Mutating a nanobody against a cyanobacterial DinB family protein

The surface this nanobody covers is a mostly helical patch on a DinB family protein from Cyanophyceae. It mixes nonpolar side chains with charged and polar ones, and takes in a few loop residues. All structures and binding outcomes here are computed predictions, not measurements.

Target sequence: MLVEHFQMLARYNSLANHKLYQVCSQLSDTERKQNRPAFFKSIHGTLNHILVGDRIWLTRFAGKQIPSTMLDAILYEDYEELWTARRVEDEQIETFVANLTAEFLHGTIEYVNNAGKTCADPVNLLVAHFFNHQTHHRGQIHDMVTQTTISPPSLDMHRLIRP

Starting nanobody: DVQLVESGGGLVQPGGSLRLSCAASGRTLSKYPTGWFRQAPGKAREFVVAITRKGLTEDAVSLEGRFTISRDNAKNTVYLQINSLRPEDTAVYYCASSLLPWTSELRDLDEFDYWGQGTLVTVSS

Co-folded model of the target and the binder:
């Protein structure tokens, strides 16, 4: 039901990231880092932002506190290190949803947001936001790839889940 | 109670190799991320290498691939293979296990909740 839906979203997330990183690997390091009219400036910057967001939310879902984090942080300057970290994070996300319970999803978590404000929000909403945030930024990267010589990947959910 | 026990430390020559073991009781190590950390005299504890539940690994880039993690699920044991030992590898080596089956950041020592007592590796100069 809701648990199974999030498990499907985590599977899609892994497949989408693999395909997107594979396409982006065809770009030079200069092209990935090229400053563009984008919120996080570059393909490389946006890829790092997604990973920052994933780590922040997984920490909160574990019931742990986070320090302040710069949302435009570059965690990895090297693309192969970034890709290795992405693969590990996707496995951690799949393991997280494999261990979801209805009890956890129907609960509330308390956390301090990036502005320093204490928030209390429904877990199911935050898990939905978690996957929505990734899809949002993958869309931004997809658009930036269209500005290069490389064709962007197809990221249609039904195509990736049922190839 | 969860208990992690490291073994296999000792005195080695530069260029040598060593295999450390981490035996666990009170939990099945293969269900949780497990890592190796080290602490040199006068330094902070630092990440060496870790393995996820599904067997993906991540190592410290500064260690140039000289450190490899593996596990033997039948023995509930995780290993650290250290090759091409250098004097700067002298440290107490710690095994750690995560409370949850996942971590948000595999290299972060704060993601690990159960720790062994450590085993000393000394590389002579």

Residues are numbered sequentially along each chain, not by an antibody scheme. At the start, the binder's CDR2 loop lies against target V88 and E91, while its CDR3 loop reaches across target residues including R55, K64, Y76 and F96. Each mutant is made from the best design so far and compared with it.

Does D113->N leave the binder's affinity intact?

Prediction: No, affinity drops sharply. In CDR3, D113 forms a salt bridge with target K64. Asparagine has a similar shape but no charge, and the mutant cannot be placed reliably on the target, which suggests that the charge matters. D113 stays.

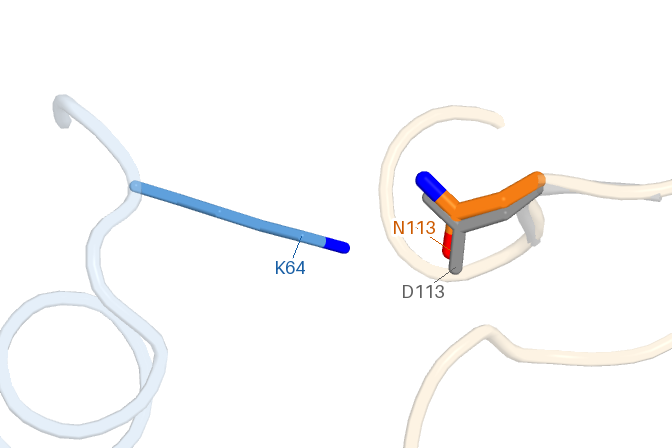
D113->N near target K64, overlaid on the earlier pose, with the old side chain gray, the new one orange and target residues blue. Dashes in these pictures mark polar contacts in a single prediction; the text goes by what most predictions agree on, which may be fewer bonds.

Does K54->T + P101->I reduce how well the binder holds the target?

Prediction: Yes, the hold is greatly reduced. K54 in CDR2 rests against target E91 and makes a backbone hydrogen bond to it, while P101 in CDR3 only grazes target Q92, T95 and N99. The mutant has no dependable binding geometry. Either mutation could be responsible, and neither is kept.

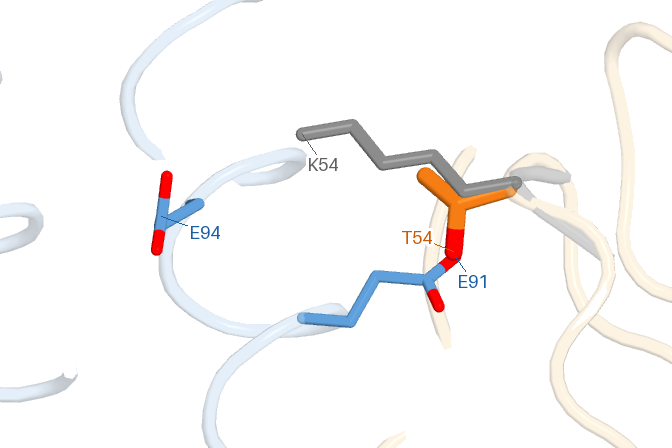
K54->T overlaid on the earlier pose, with target E91 and E94.

How does the E58->Y mutant compare in affinity with the best design so far?

Prediction: It falls short. E58 in CDR2 lightly brushes target Y76, A85 and V88, whereas the larger tyrosine settles against target T84 and V88. Elsewhere, binder D108 gains a salt bridge to target R55, and binder S104 loses its packing against target T59. The ring may shift the fit of CDR3 unfavorably. E58 stays.

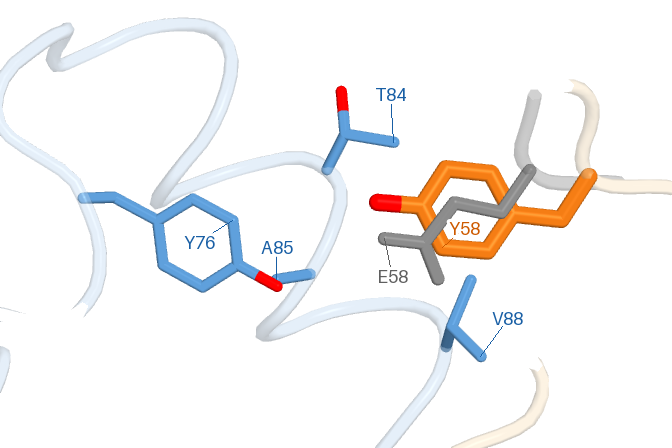
E58->Y with target Y76, T84, A85 and V88.

Is binding impaired by L56->A + R107->K?

Prediction: Yes, severely. L56 in CDR2 lies against target V88 and E91. R107 in CDR3 packs against and hydrogen-bonds to target Y76, despite the nearby positive charge of target R55. Alanine offers less nonpolar surface, and lysine lacks arginine's flat guanidinium group. No convincing complex emerges, the two effects cannot be separated, and both mutations are discarded.

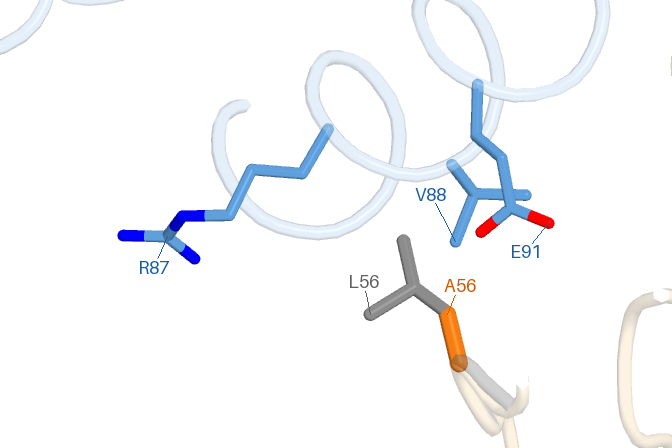
L56->A overlaid on the earlier pose, with target R87, V88 and E91.

Up, down or flat: where does binding go after E105->D?

Prediction: Up. Both acids at this CDR3 position lie against target R55 and form a salt bridge with it. Binder L56 also gains contact with target R87. Aspartate is one carbon shorter, so it may keep the charge pair while letting the binder seat better. This mutant becomes the best design so far.

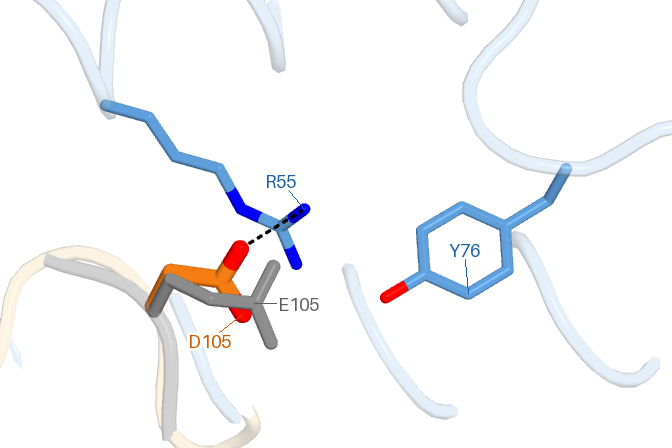
E105->D with target R55 and Y76.

Does the nanobody bind the target better with L99->A?

Prediction: No, about the same. Neither leucine nor alanine at this CDR3 position makes a lasting contact with the target, which probably explains why trimming it matters little. L99 stays.

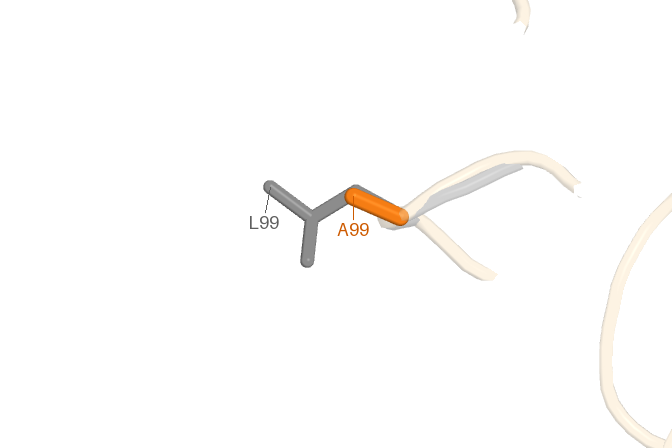
L99->A, with no target residue close enough to be drawn.

Does R107->I leave affinity intact?

Prediction: No, affinity falls steeply. Isoleucine removes the positive charge beside target R55, but its side chain cannot reproduce arginine's hydrogen bond to target Y76, and the binder's placement becomes uncertain. The Y76 contact appears to be worth more than any relief from repulsion. R107 stays.

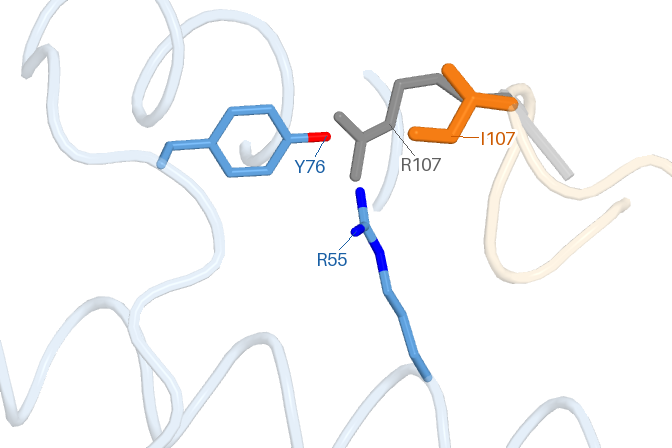
R107->I overlaid on the earlier pose, with target R55 and Y76.

Does G55->R + R107->I loosen the binder's hold?

Prediction: Yes, the hold is far weaker. Binder G55, in CDR2, only skims target E91, while binder R107 engages target Y76. Again no reliable complex appears. R107->I is already very damaging alone, so this says little about G55->R except that it brings no rescue. Neither is kept.

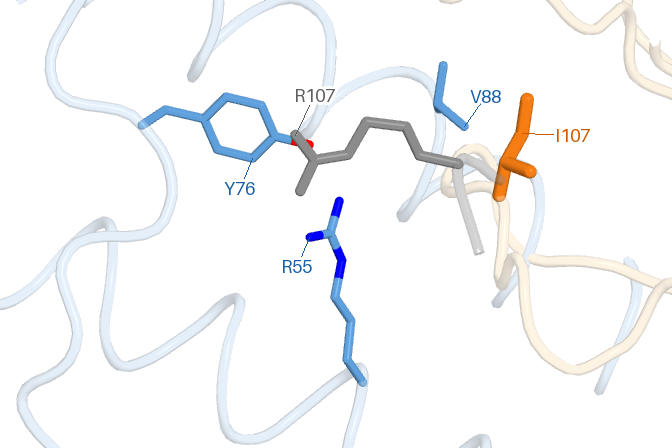
R107->I in the double mutant, overlaid on the earlier pose, with target R55, Y76 and V88.

How does the affinity of the K54->Q mutant compare with that of the best design so far?

Prediction: It is lower. Glutamine still leans on target E91, but the backbone hydrogen bond is gone. Lysine's positive charge may help position CDR2 beside the acidic target residues E91 and E94, which would also fit the earlier mutant containing threonine here. K54 stays.

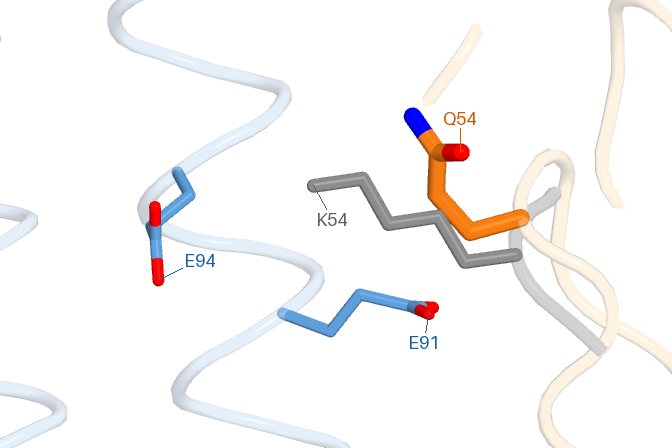
K54->Q with target E91 and E94.

Is binding impaired by D108->N?

Prediction: Not at all, it is enhanced. This CDR3 residue has no consistent target contact before or after, so the contacts do not explain the gain. Removing a negative charge might act indirectly, perhaps through the shape of the loop. D108->N is carried forward with E105->D.

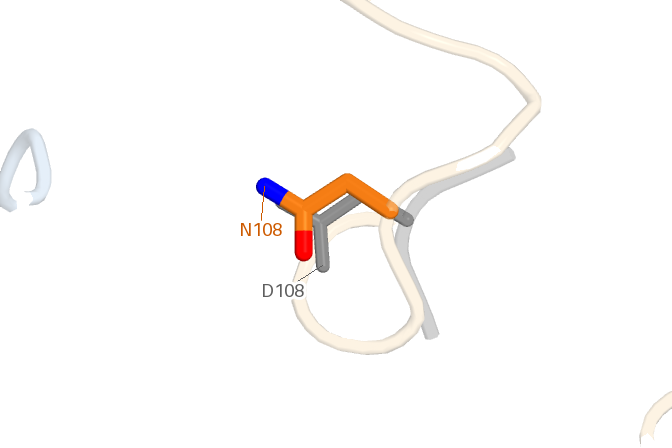
D108->N, with no target residue near enough to be shown.

Is binding up, down or flat after L56->N?

Prediction: Far down. Binder L56 now rests on target R87, V88 and E91, and with asparagine the binder finds no well-defined position. A valine flanked by the carbon stems of charged side chains probably suits leucine better than a polar amide. L56 stays.

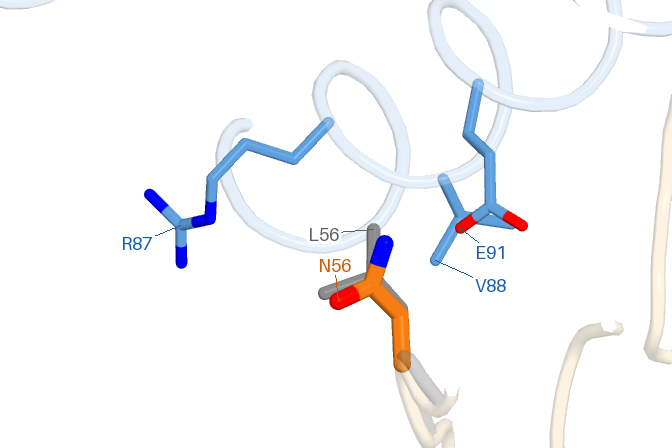
L56->N overlaid on the earlier pose, with target R87, V88 and E91.

Does the nanobody bind better with R107->L?

Prediction: No, much worse. Leucine scarcely reaches target Y76, losing both the packing and the hydrogen bond that arginine provides. Together with the isoleucine mutants and, less directly, the lysine one, this suggests a need for arginine's reach and polar tip. R107 stays.

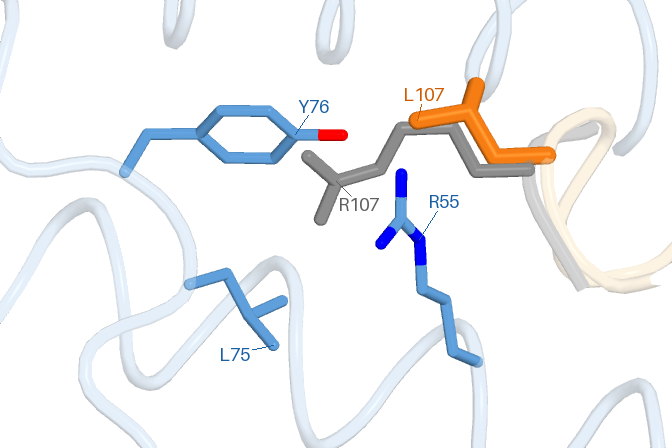
R107->L with target R55, L75 and Y76.

Does affinity remain intact after S104->Y + L109->E?

Prediction: No, it drops heavily. Both positions are in CDR3. Tyrosine keeps serine's packing against target R55, L58 and T59 and its backbone hydrogen bond to R55, but loses the hydrogen bond to T59. Binder L56 also slips off target R87. Binder residue 109 has no stable target contact in either form. The ring's bulk or the added charge could be at fault, and both mutations are dropped.

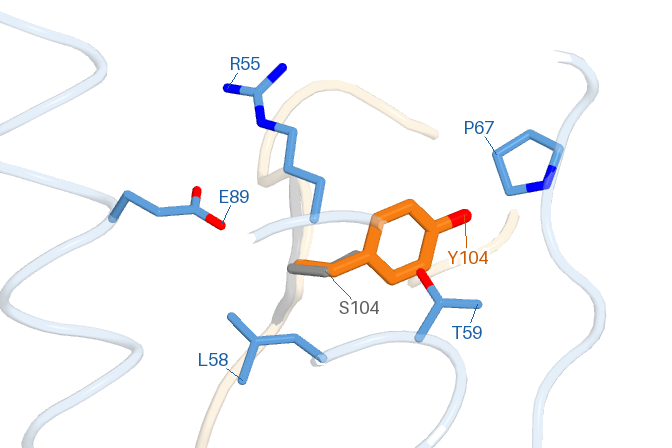
S104->Y with target R55, L58, T59, P67 and E89.

Does D105->Q reduce the binder's hold on the target?

Prediction: Yes, by a wide margin. Neutral glutamine still touches target R55 but trades the salt bridge for a hydrogen bond to target T59. Binder S104 loses its own bond to T59 and its packing against target R55 and L58. New contacts form from binder T52, P101 and S104 to target V88, Q92 and E89, respectively, but they apparently cannot make up for the losses. D105 stays.

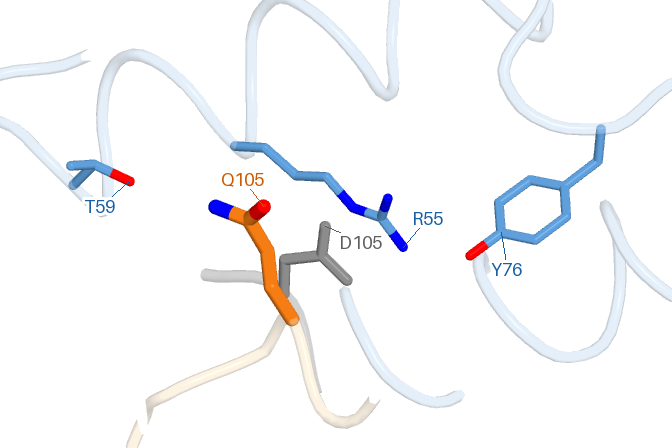
D105->Q with target R55, T59 and Y76.

How does S104->A + F112->Q compare in affinity with the best design so far?

Prediction: It outperforms that design. Alanine gives up serine's hydrogen bonds but still nestles against target R55, L58 and T59, so small size may matter more here than a hydroxyl. Also in CDR3, Q112 just reaches target K64, where phenylalanine has no regular contact.

The changes spread further. Binder T52 gains packing against target V88, binder R53 a backbone hydrogen bond to target E91, and binder E111 a hydrogen bond to target T59. Meanwhile, binder L56 stops packing against target E91, and binder D110 loses its backbone hydrogen bond to target K64. Neither mutation can be credited alone, and both are carried forward.

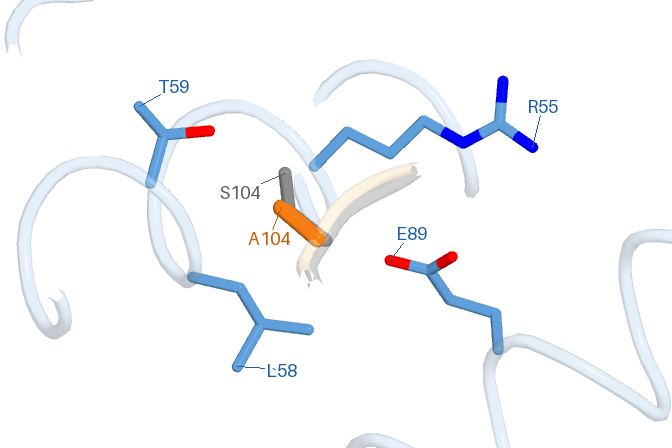
S104->A with target R55, L58, T59 and E89.

Is binding impaired by N108->R?

Prediction: No, it is preserved at about the same level. Asparagine now grazes target P67, whereas arginine lies against it and hydrogen-bonds to the backbone of target Q65. The added contacts bring no clear benefit, perhaps because ordering a long, flexible side chain has a cost. N108 stays.

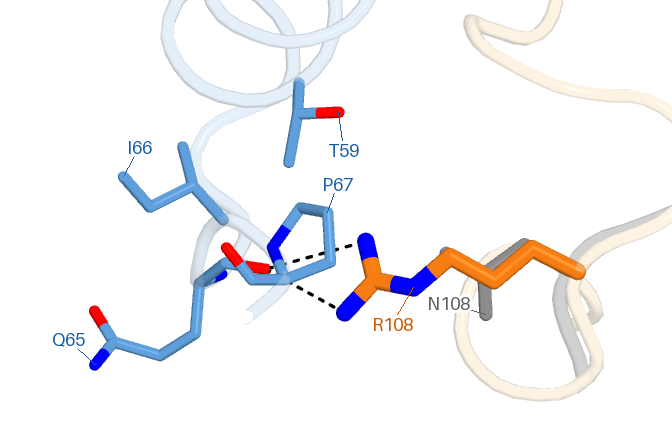
N108->R with target T59, Q65, I66 and P67.

Up, down or flat: what happens to binding after T103->V?

Prediction: Flat. This CDR3 residue makes a backbone hydrogen bond to target Q92, and the similarly shaped valine keeps it. Threonine's hydroxyl therefore seems dispensable, but with no clear gain, T103 stays.

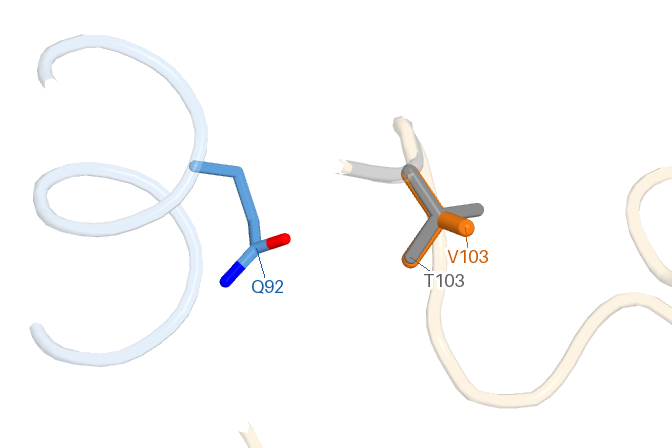
T103->V with target Q92.

The best design overall carries S104->A + E105->D + D108->N + F112->Q, all in CDR3. It is predicted to bind far better than the starting nanobody, and its interface is modelled with confidence.

Final nanobody: DVQLVESGGGLVQPGGSLRLSCAASGRTLSKYPTGWFRQAPGKAREFVVAITRKGLTEDAVSLEGRFTISRDNAKNTVYLQINSLRPEDTAVYYCASSLLPWTADLRNLDEQDYWGQGTLVTVSS

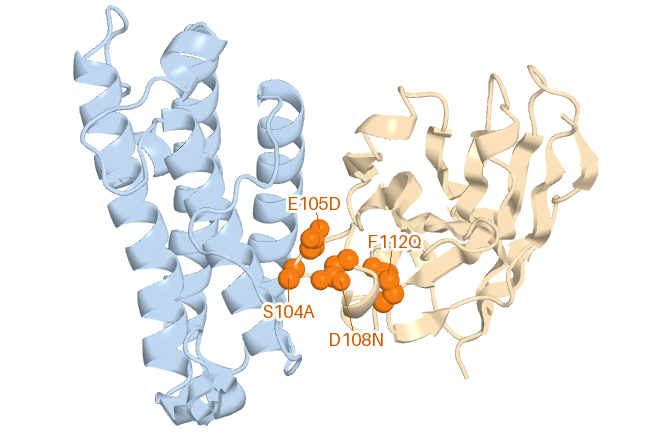
The whole final complex, with the target pale blue, the binder pale orange and side chains that differ from the start as orange spheres.

Against this target, the predictions favor a CDR3 that meets positive charges with acids: binder D113 for target K64, and binder D105, in preference to glutamate, for target R55. They favor arginine at binder position 107 against target Y76, even with a like charge nearby. In CDR2, they favor nonpolar L56 against target R87 and V88, and K54 beside target E91. Binder W102 covers a largely nonpolar patch that includes target L58, F61, A62 and F96, although no mutant tests it.

The predictions also lean toward a small side chain at binder position 104, on the evidence of double mutants only, and toward asparagine or arginine over aspartate at 108. Binder positions 99 and 103 tolerate the replacements tried. The changes they argue against are neutralizing binder residue 54, 105 or 113, putting tyrosine at 58, placing a small polar side chain at 56, and replacing R107 with a branched nonpolar residue.